Student: The target is a BTB domain-containing protein from Panagrolaimus: MSFLSATEKLFESKEDSDVTFIIDRKELHAHQLILINRSSVFKAMIKGPMAPANQIHEISDPKVTFNDFNNFLKFLYTDKCDIRNYEHAEVLLHLN

The starting minibinder is: MLEFSKEELEMVKETYKRTGNVEALIHGLIIIAVNNGQLKSLPEPSEDDLEQAKEIVEEIKKELEQ

Predicted starting complex, target first:
């Protein structure tokens, strides 16, 4: 199994996730180590002084949909981006 | 010949203590190495670099399970 395929499997399985995002009342589970090393925004959210101790983060920005957030997380894991999967591609500027 | 700072390794150790799973740590080390300029691209680390990342994680696992 290639490294990329293994990375995609890790992302999709959500196995041993340690951070949760609530978007549109849905949960997205992820791995802190990957996020904090791929995005300064997530590093600030997860390691910053306002980070909740349980690492459950509510995303209330109405411009950020579940689909776009999920696609952005997948990009952080795989370095693969297909803008056609995004409902509001401008969100990439806010999350990156 | 991947090299990691004490702070980077502490992040990996803390993650292992929290989750107990090694696969995310292997991926995390590769990502950190890309960020540090030791690797040029994320999608395809060399077999040697991937094996070294696996060895580092195994050493961390053994240290923390003693």
């Amino acid at each position: 199994m290639s490294f990329l395929s293994a990375t995609e499997k890790l992302f999709e399985s959500k196995e041993d996730s340690d951070v949760t995002f609530i978007i549109d009342r849905k949960e997205l589970h992820a791995h802190q180590l990957i996020l904090i090393n791929r995005s300064s925004v997530f590093k600030a959210m997860i390691k910053g002084p306002m980070a909740p101790a349980n690492q459950i983060h509510e995303i209330s920005d109405p411009k950020v949909t579940f689909n776009d957030f999920n696609n952005f997380l997948k990009f952080l894991y795989t370095d693969k981006c297909d803008i056609r999967n995004y409902e509001h591609a401008e969100v990439l500027l806010h999350l990156n | 010949m991947l090299e990691f700072s004490k702070e980077e390794l502490e992040m990996v150790k803390e993650t292992y203590k929290r989750t107990g799973n090694v696969e995310a740590l292997i991926h995390g080390l590769i990502i950190i190495a890309v960020n540090n300029g030791q690797l040029k691209s994320l999608p395809e680390p060399s077999e040697d670099d991937l094996e070294q990342a696996k060895e580092i994680v195994e050493e961390i696992k053994k240290e923390l399970e003693q």

Tutor: Every structure and outcome here is a computer prediction; none comes from a binding measurement.

Student: The first step is H27F. The binder's His27, in helix 2, rests against the target's Phe3, Ala6, Thr7 and Leu10 and hydrogen-bonds to Thr7. Does the mutation compromise predicted binding?

Tutor: Yes, severely. The binder no longer settles into a reliable position. Phenylalanine supplies a ring but cannot make histidine's hydrogen bonds, which probably matter here.

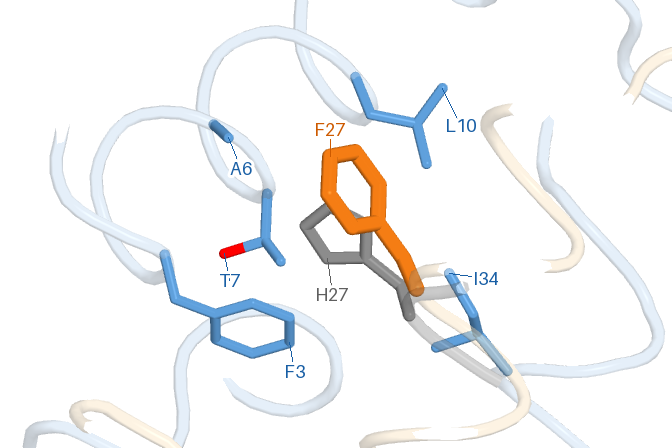
H27F beside the target's Phe3, Ala6, Thr7, Leu10 and Ile34, with the old side chain gray, the new one orange and target residues blue. In every panel, a dashed line is a polar contact in that particular model; some don't hold up in repeat predictions, and the text doesn't count them.

Student: H27F/I31L also changes the binder's Ile31, which lies against the target's Ile34, Asn37 and Arg38. Is this a better binder than the working design?

Tutor: No, it is predicted to be far poorer, again with an uncertain placement. H27F alone does that, so we learn only that Leu31 doesn't rescue it.

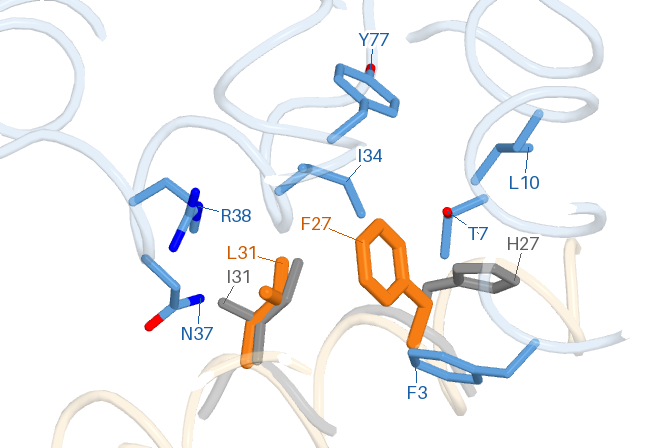
H27F/I31L with target residues including Phe3, Thr7, Ile34 and Asn37.

Student: P43R replaces a binder loop proline that only grazes the target's Phe3, Leu4, Thr78 and Asp79. Would it count as affinity-maturing?

Tutor: Yes, predicted affinity rises greatly, and this becomes the working design. Arg43 lies against the target's Asp79 and hydrogen-bonds to its backbone, while the binder's Met11 gains contact with the target's Leu33. A long, positive side chain plausibly suits this acidic spot.

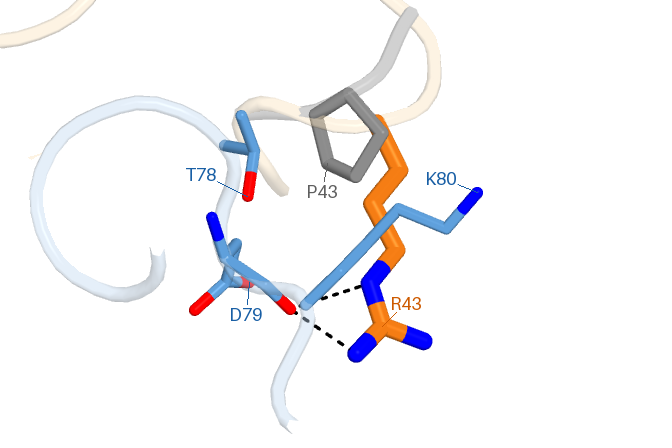
P43R with the target's Thr78, Asp79 and Lys80.

Student: Next is R18K/E58K. The binder's Arg18, in helix 1, forms a salt bridge with the target's Asp18, near the target's Lys47. The binder's Glu58 has no lasting contact. Should this pair be avoided?

Tutor: Yes, predicted binding drops. Lys18 loses the bridge yet stays near the like-charged Lys47, and Lys58 remains out of contact. The missing bridge is the likely cause, though the mutations aren't separated.

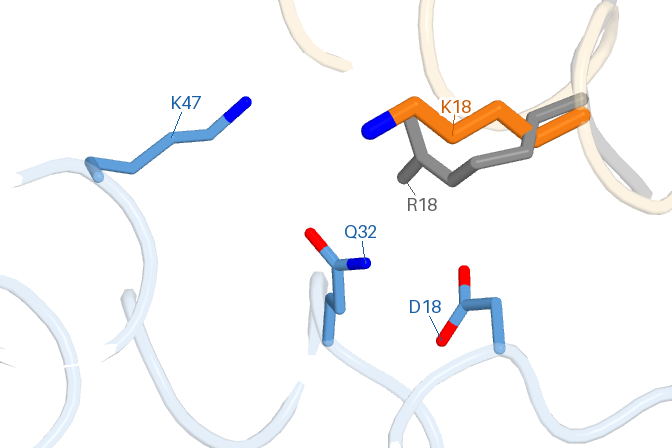
R18K with the target's Asp18, Gln32 and Lys47.

Student: R18E reverses the charge of that same bridging arginine. Tell me if binding is expected to suffer.

Tutor: It is, heavily, and no dependable arrangement emerges. Glutamate would face the target's negative Asp18, presumably turning attraction into repulsion.

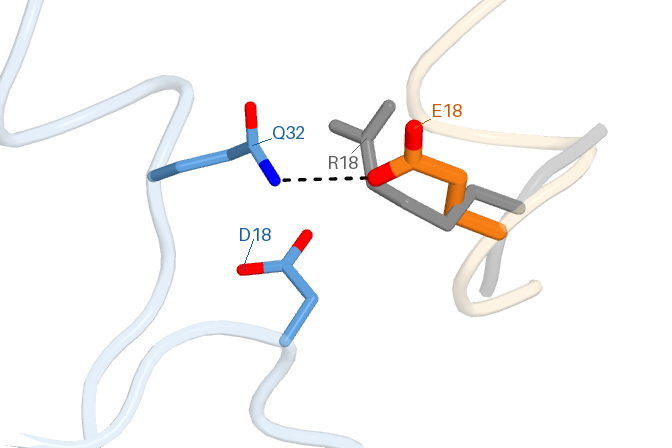
R18E with the target's Asp18 and Gln32.

Student: And R18H, putting a ring in place of Asp18's salt-bridge partner? Does it beat the working design?

Tutor: No, it is a much poorer binder in the prediction. His18 only brushes the target's Asp18 and Gln32, and the binder's Thr19 trades its contact with Asp18 for a hydrogen bond to the backbone of the target's Asp16. Considering all the replacements, the site seems to need arginine's reach as well as its charge.

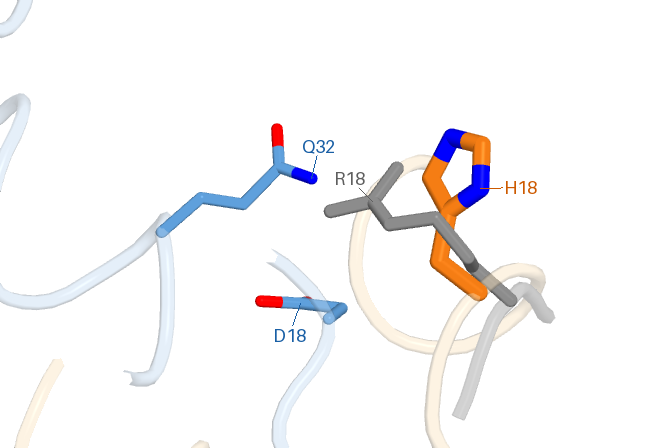
R18H with the target's Asp18 and Gln32.

Student: I32V shortens the binder's Ile32, which sits in helix 2 against the target's Asn37. Does that mature affinity?

Tutor: No, computed affinity erodes sharply, and the binder's position becomes doubtful. That is a lot for one methyl group; isoleucine may provide a close fit or support the binder's fold.

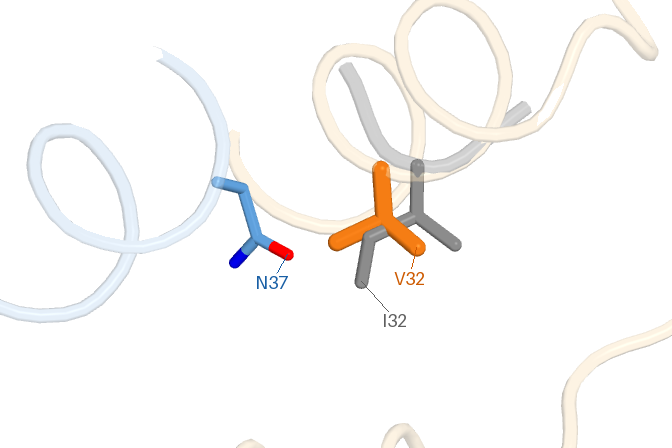
I32V with the target's Asn37.

Student: I32L/R43W changes both that isoleucine beside Asn37 and the binder's arginine bonded to the target's Asp79. Is it one to avoid?

Tutor: Yes, modelled binding falls a long way. Leu32 still touches Asn37, but Trp43 leaves Asp79 for the target's Leu4 and Lys80. Losing the arginine's hydrogen bond could explain it, although Leu32 may contribute.

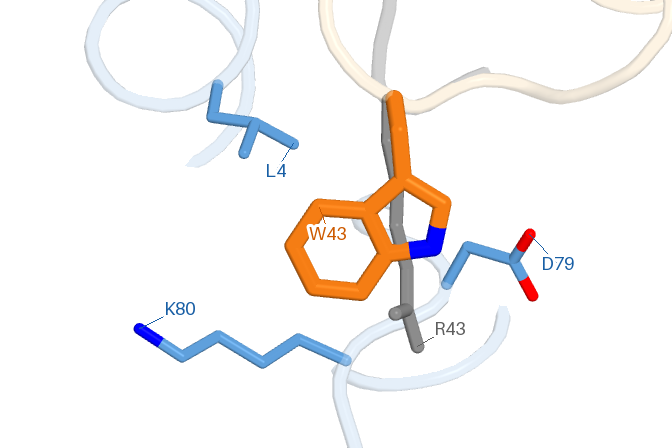
R43W with the target's Leu4, Asp79 and Lys80.

Student: A24F enlarges the binder's Ala24, in helix 2, which touches the target's His31. Does it compromise binding?

Tutor: Yes, the predicted loss is large. Phe24 reaches the target's Leu10, His31, Leu33 and Ile34, but the binder's Met11, Thr19 and Asn21 lose their packing against the target's Leu33, Asp18 and Asp16, respectively. Despite some gains along helix 2, the rigid ring may push neighboring parts of the interface apart.

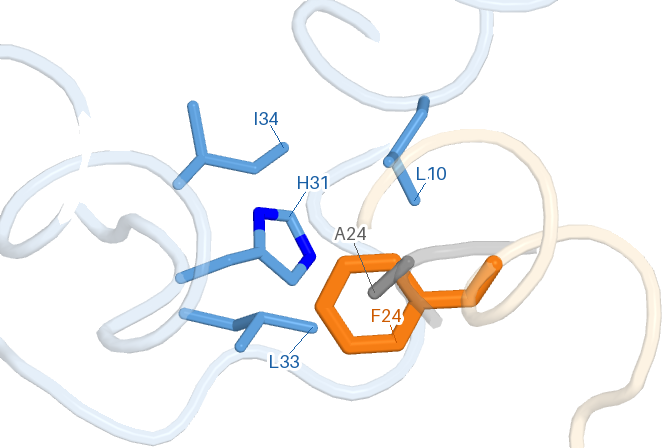
A24F with the target's Leu10, His31, Leu33 and Ile34.

Student: I32T/L50V alters the binder's isoleucine against Asn37 and its Leu50, which meets the target's Phe3 from helix 3. Is this version the better binder?

Tutor: No, it is expected to be much weaker. Thr32 adds a hydrogen bond to Asn37 and Val50 still meets Phe3, but the binder's His27 loses the target's Ile34 and Tyr77, and its Leu42 loses the target's Arg38. The smaller side chains may shift the fit; neither can be singled out.

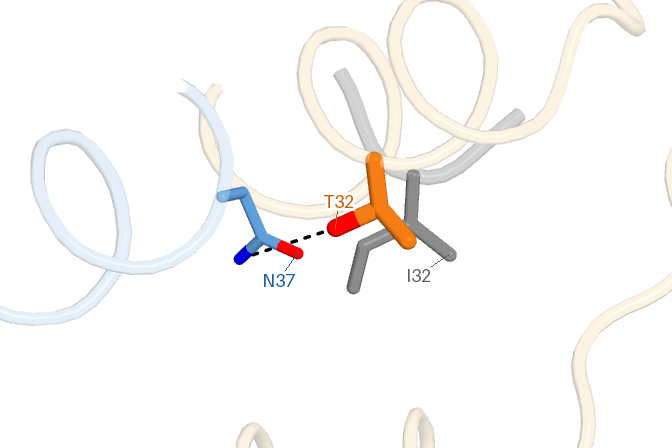
I32T with the target's Asn37.

Student: M11W replaces the binder's Met11, lying in helix 1 against the target's Leu33 and Ile36. Would you call that affinity-maturing?

Tutor: No, predicted affinity declines steeply. Trp11 touches the target's Ile36, Asn37 and Lys43 but leaves Leu33, and the binder's Thr19 and His27 lose some contacts. Flexible methionine probably fits this hydrophobic patch better than a broad, stiff ring.

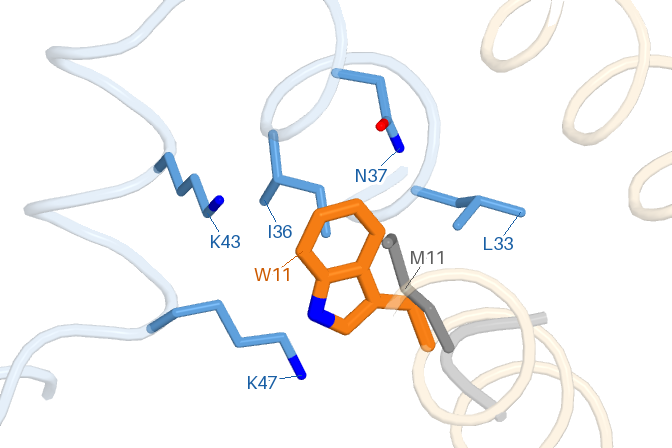
M11W with the target's Leu33, Ile36, Asn37, Lys43 and Lys47.

Student: The binder's Asn35, in helix 2, hydrogen-bonds to the backbone of the target's Asn37. Should N35R be avoided?

Tutor: Yes, binding is predicted to drop. Arg35 touches Asn37 and hydrogen-bonds to it, but gives up the backbone bond and comes near the target's positive Lys43. Repulsion may add to the cost.

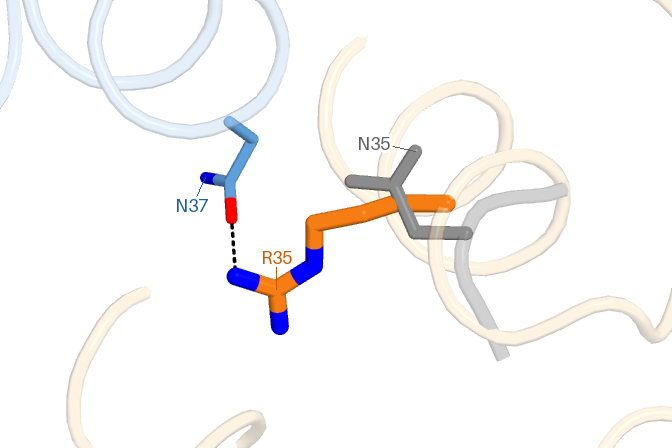
N35R with the target's Asn37.

Student: In E14Y/P45V, the binder's Glu14 has no persistent target contact, while its loop residue Pro45 rests on the target's Phe3. Tell me if this compromises binding.

Tutor: It does in the prediction, badly, leaving no trustworthy placement. Proline may shape the loop against Phe3, but an effect of Tyr14 can't be excluded.

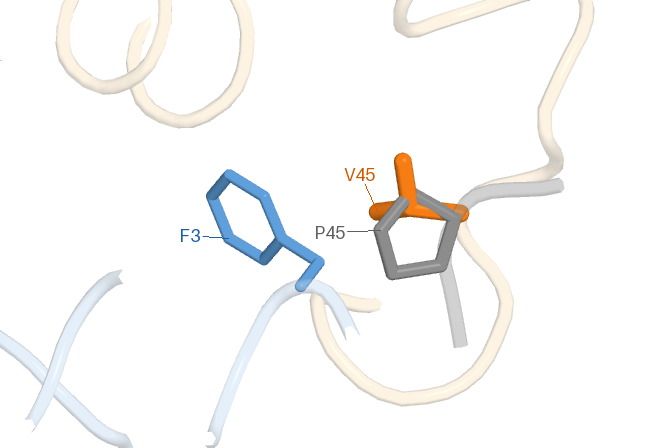
P45V with the target's Phe3.

Student: I31Q puts a polar side chain where the binder's isoleucine meets the target's Ile34, Asn37 and Arg38. Does it outperform the working design?

Tutor: No, its modelled binding is far poorer. Gln31 keeps Ile34 and Arg38 and hydrogen-bonds to the backbone of the target's Leu76, but leaves Asn37. The binder's Asn35 also loses its bond there, and its Leu42 slips off Arg38. The new bond apparently can't replace a snug hydrophobic fit.

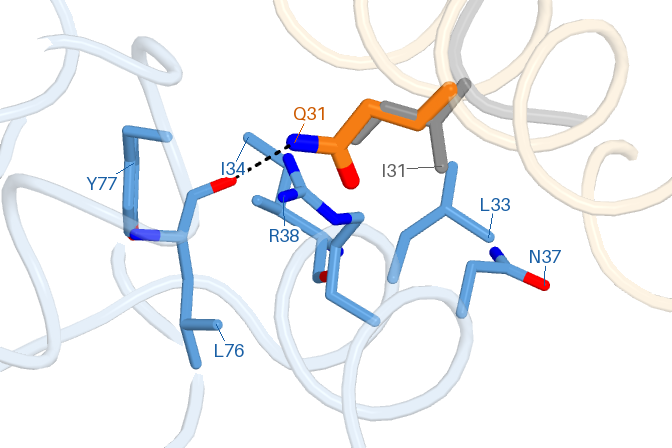
I31Q with target residues including Ile34, Asn37, Arg38 and Leu76.

Student: L42V trims the binder's loop leucine, which lies against the target's Arg38 and Asp79. Is affinity expected to mature?

Tutor: No, it is expected to erode greatly. Val42 touches the target's Thr78 and Asp79 but not Arg38, and the binder's Arg43 loses its backbone hydrogen bond to Asp79. Leucine's length probably helps seat the loop.

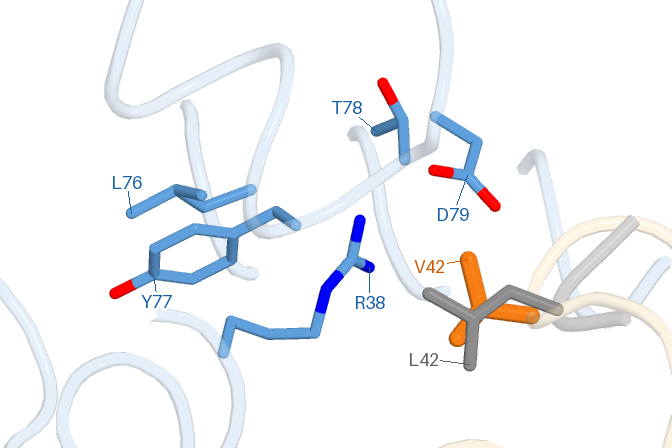
L42V with target residues including Arg38, Thr78 and Asp79.

Student: V12A/L25A shrinks the binder's Val12 and Leu25, in helices 1 and 2, both only skimming the target's Leu33 in the working design. Should we avoid it?

Tutor: Yes, predicted binding falls drastically, and the binder finds no convincing position. Such light contacts don't explain that; perhaps one or both residues brace the binder's own core.

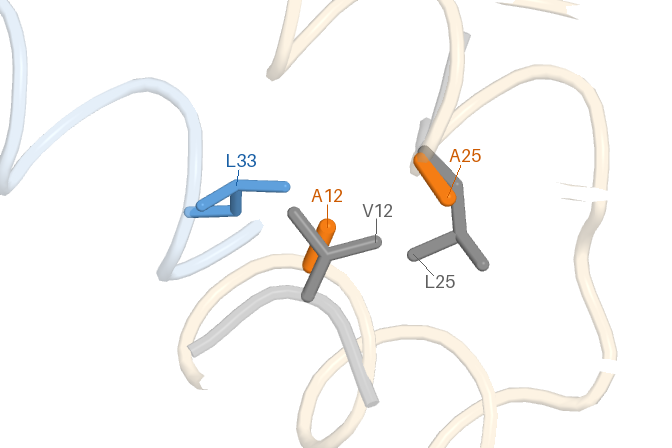
V12A/L25A with the target's Leu33.

Student: T15S/A24L changes the binder's Thr15, in helix 1 against the target's Leu33, and its Ala24, against the target's His31. Does this compromise binding?

Tutor: It doesn't; it strengthens predicted binding, and both mutations join the working design. Ser15 keeps Leu33, Leu24 reaches the target's Leu10, His31, Leu33 and Ile34, and the binder's Arg18 gains the target's Gln32. Leucine covers the same patch as phenylalanine did without costing neighboring contacts. Its smaller size may be why, or Ser15 may make room, so neither mutation earns the credit alone.

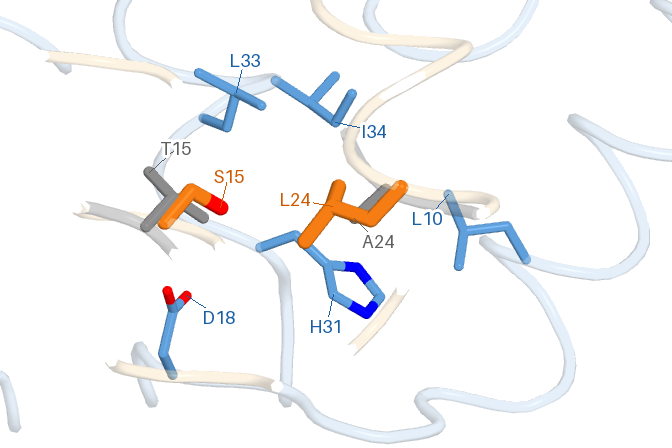
T15S/A24L with the target's Leu10, Asp18, His31, Leu33 and Ile34.

Student: Which design is best overall?

Tutor: The one carrying T15S/A24L/P43R, with a confidently modelled interface and far better predicted binding than the start: MLEFSKEELEMVKESYKRTGNVELLIHGLIIIAVNNGQLKSLREPSEDDLEQAKEIVEEIKKELEQ

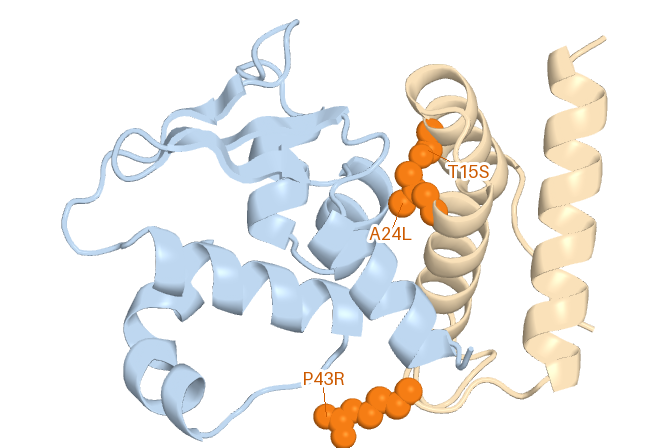
The final complex, with the target pale blue, the binder pale orange and side chains that differ from the start as orange spheres.

Student: So what does this target want from a binder?

Tutor: The predictions favor arginine at binder positions 18 and 43, each forming a salt bridge in the final design, to the target's Asp18 and Asp79 respectively. They also favor the binder's His27 hydrogen-bonding to the target's Thr7, and a short, neutral Asn35 bonding to the backbone of the target's Asn37.

Around these, they favor well-fitted, nonaromatic hydrophobic side chains on the binder: Met11 on the target's Leu33 and Ile36, Ile31 and Ile32 around its Asn37, Leu42 against its Arg38, and Leu24, accompanied by Ser15, on the patch around its Leu33. The binder's Pro45 and Leu50, on the target's Phe3, and its Val12 and Leu25 seem worth keeping, though they were only changed in pairs.

They disfavor large aromatic rings at binder positions 11, 24 and 27, shorter side chains at 32 and 42, glutamine at 31, arginine at 35 and lysine, glutamate or histidine at 18. An added contact or hydrogen bond seems to help only when the surrounding fit survives.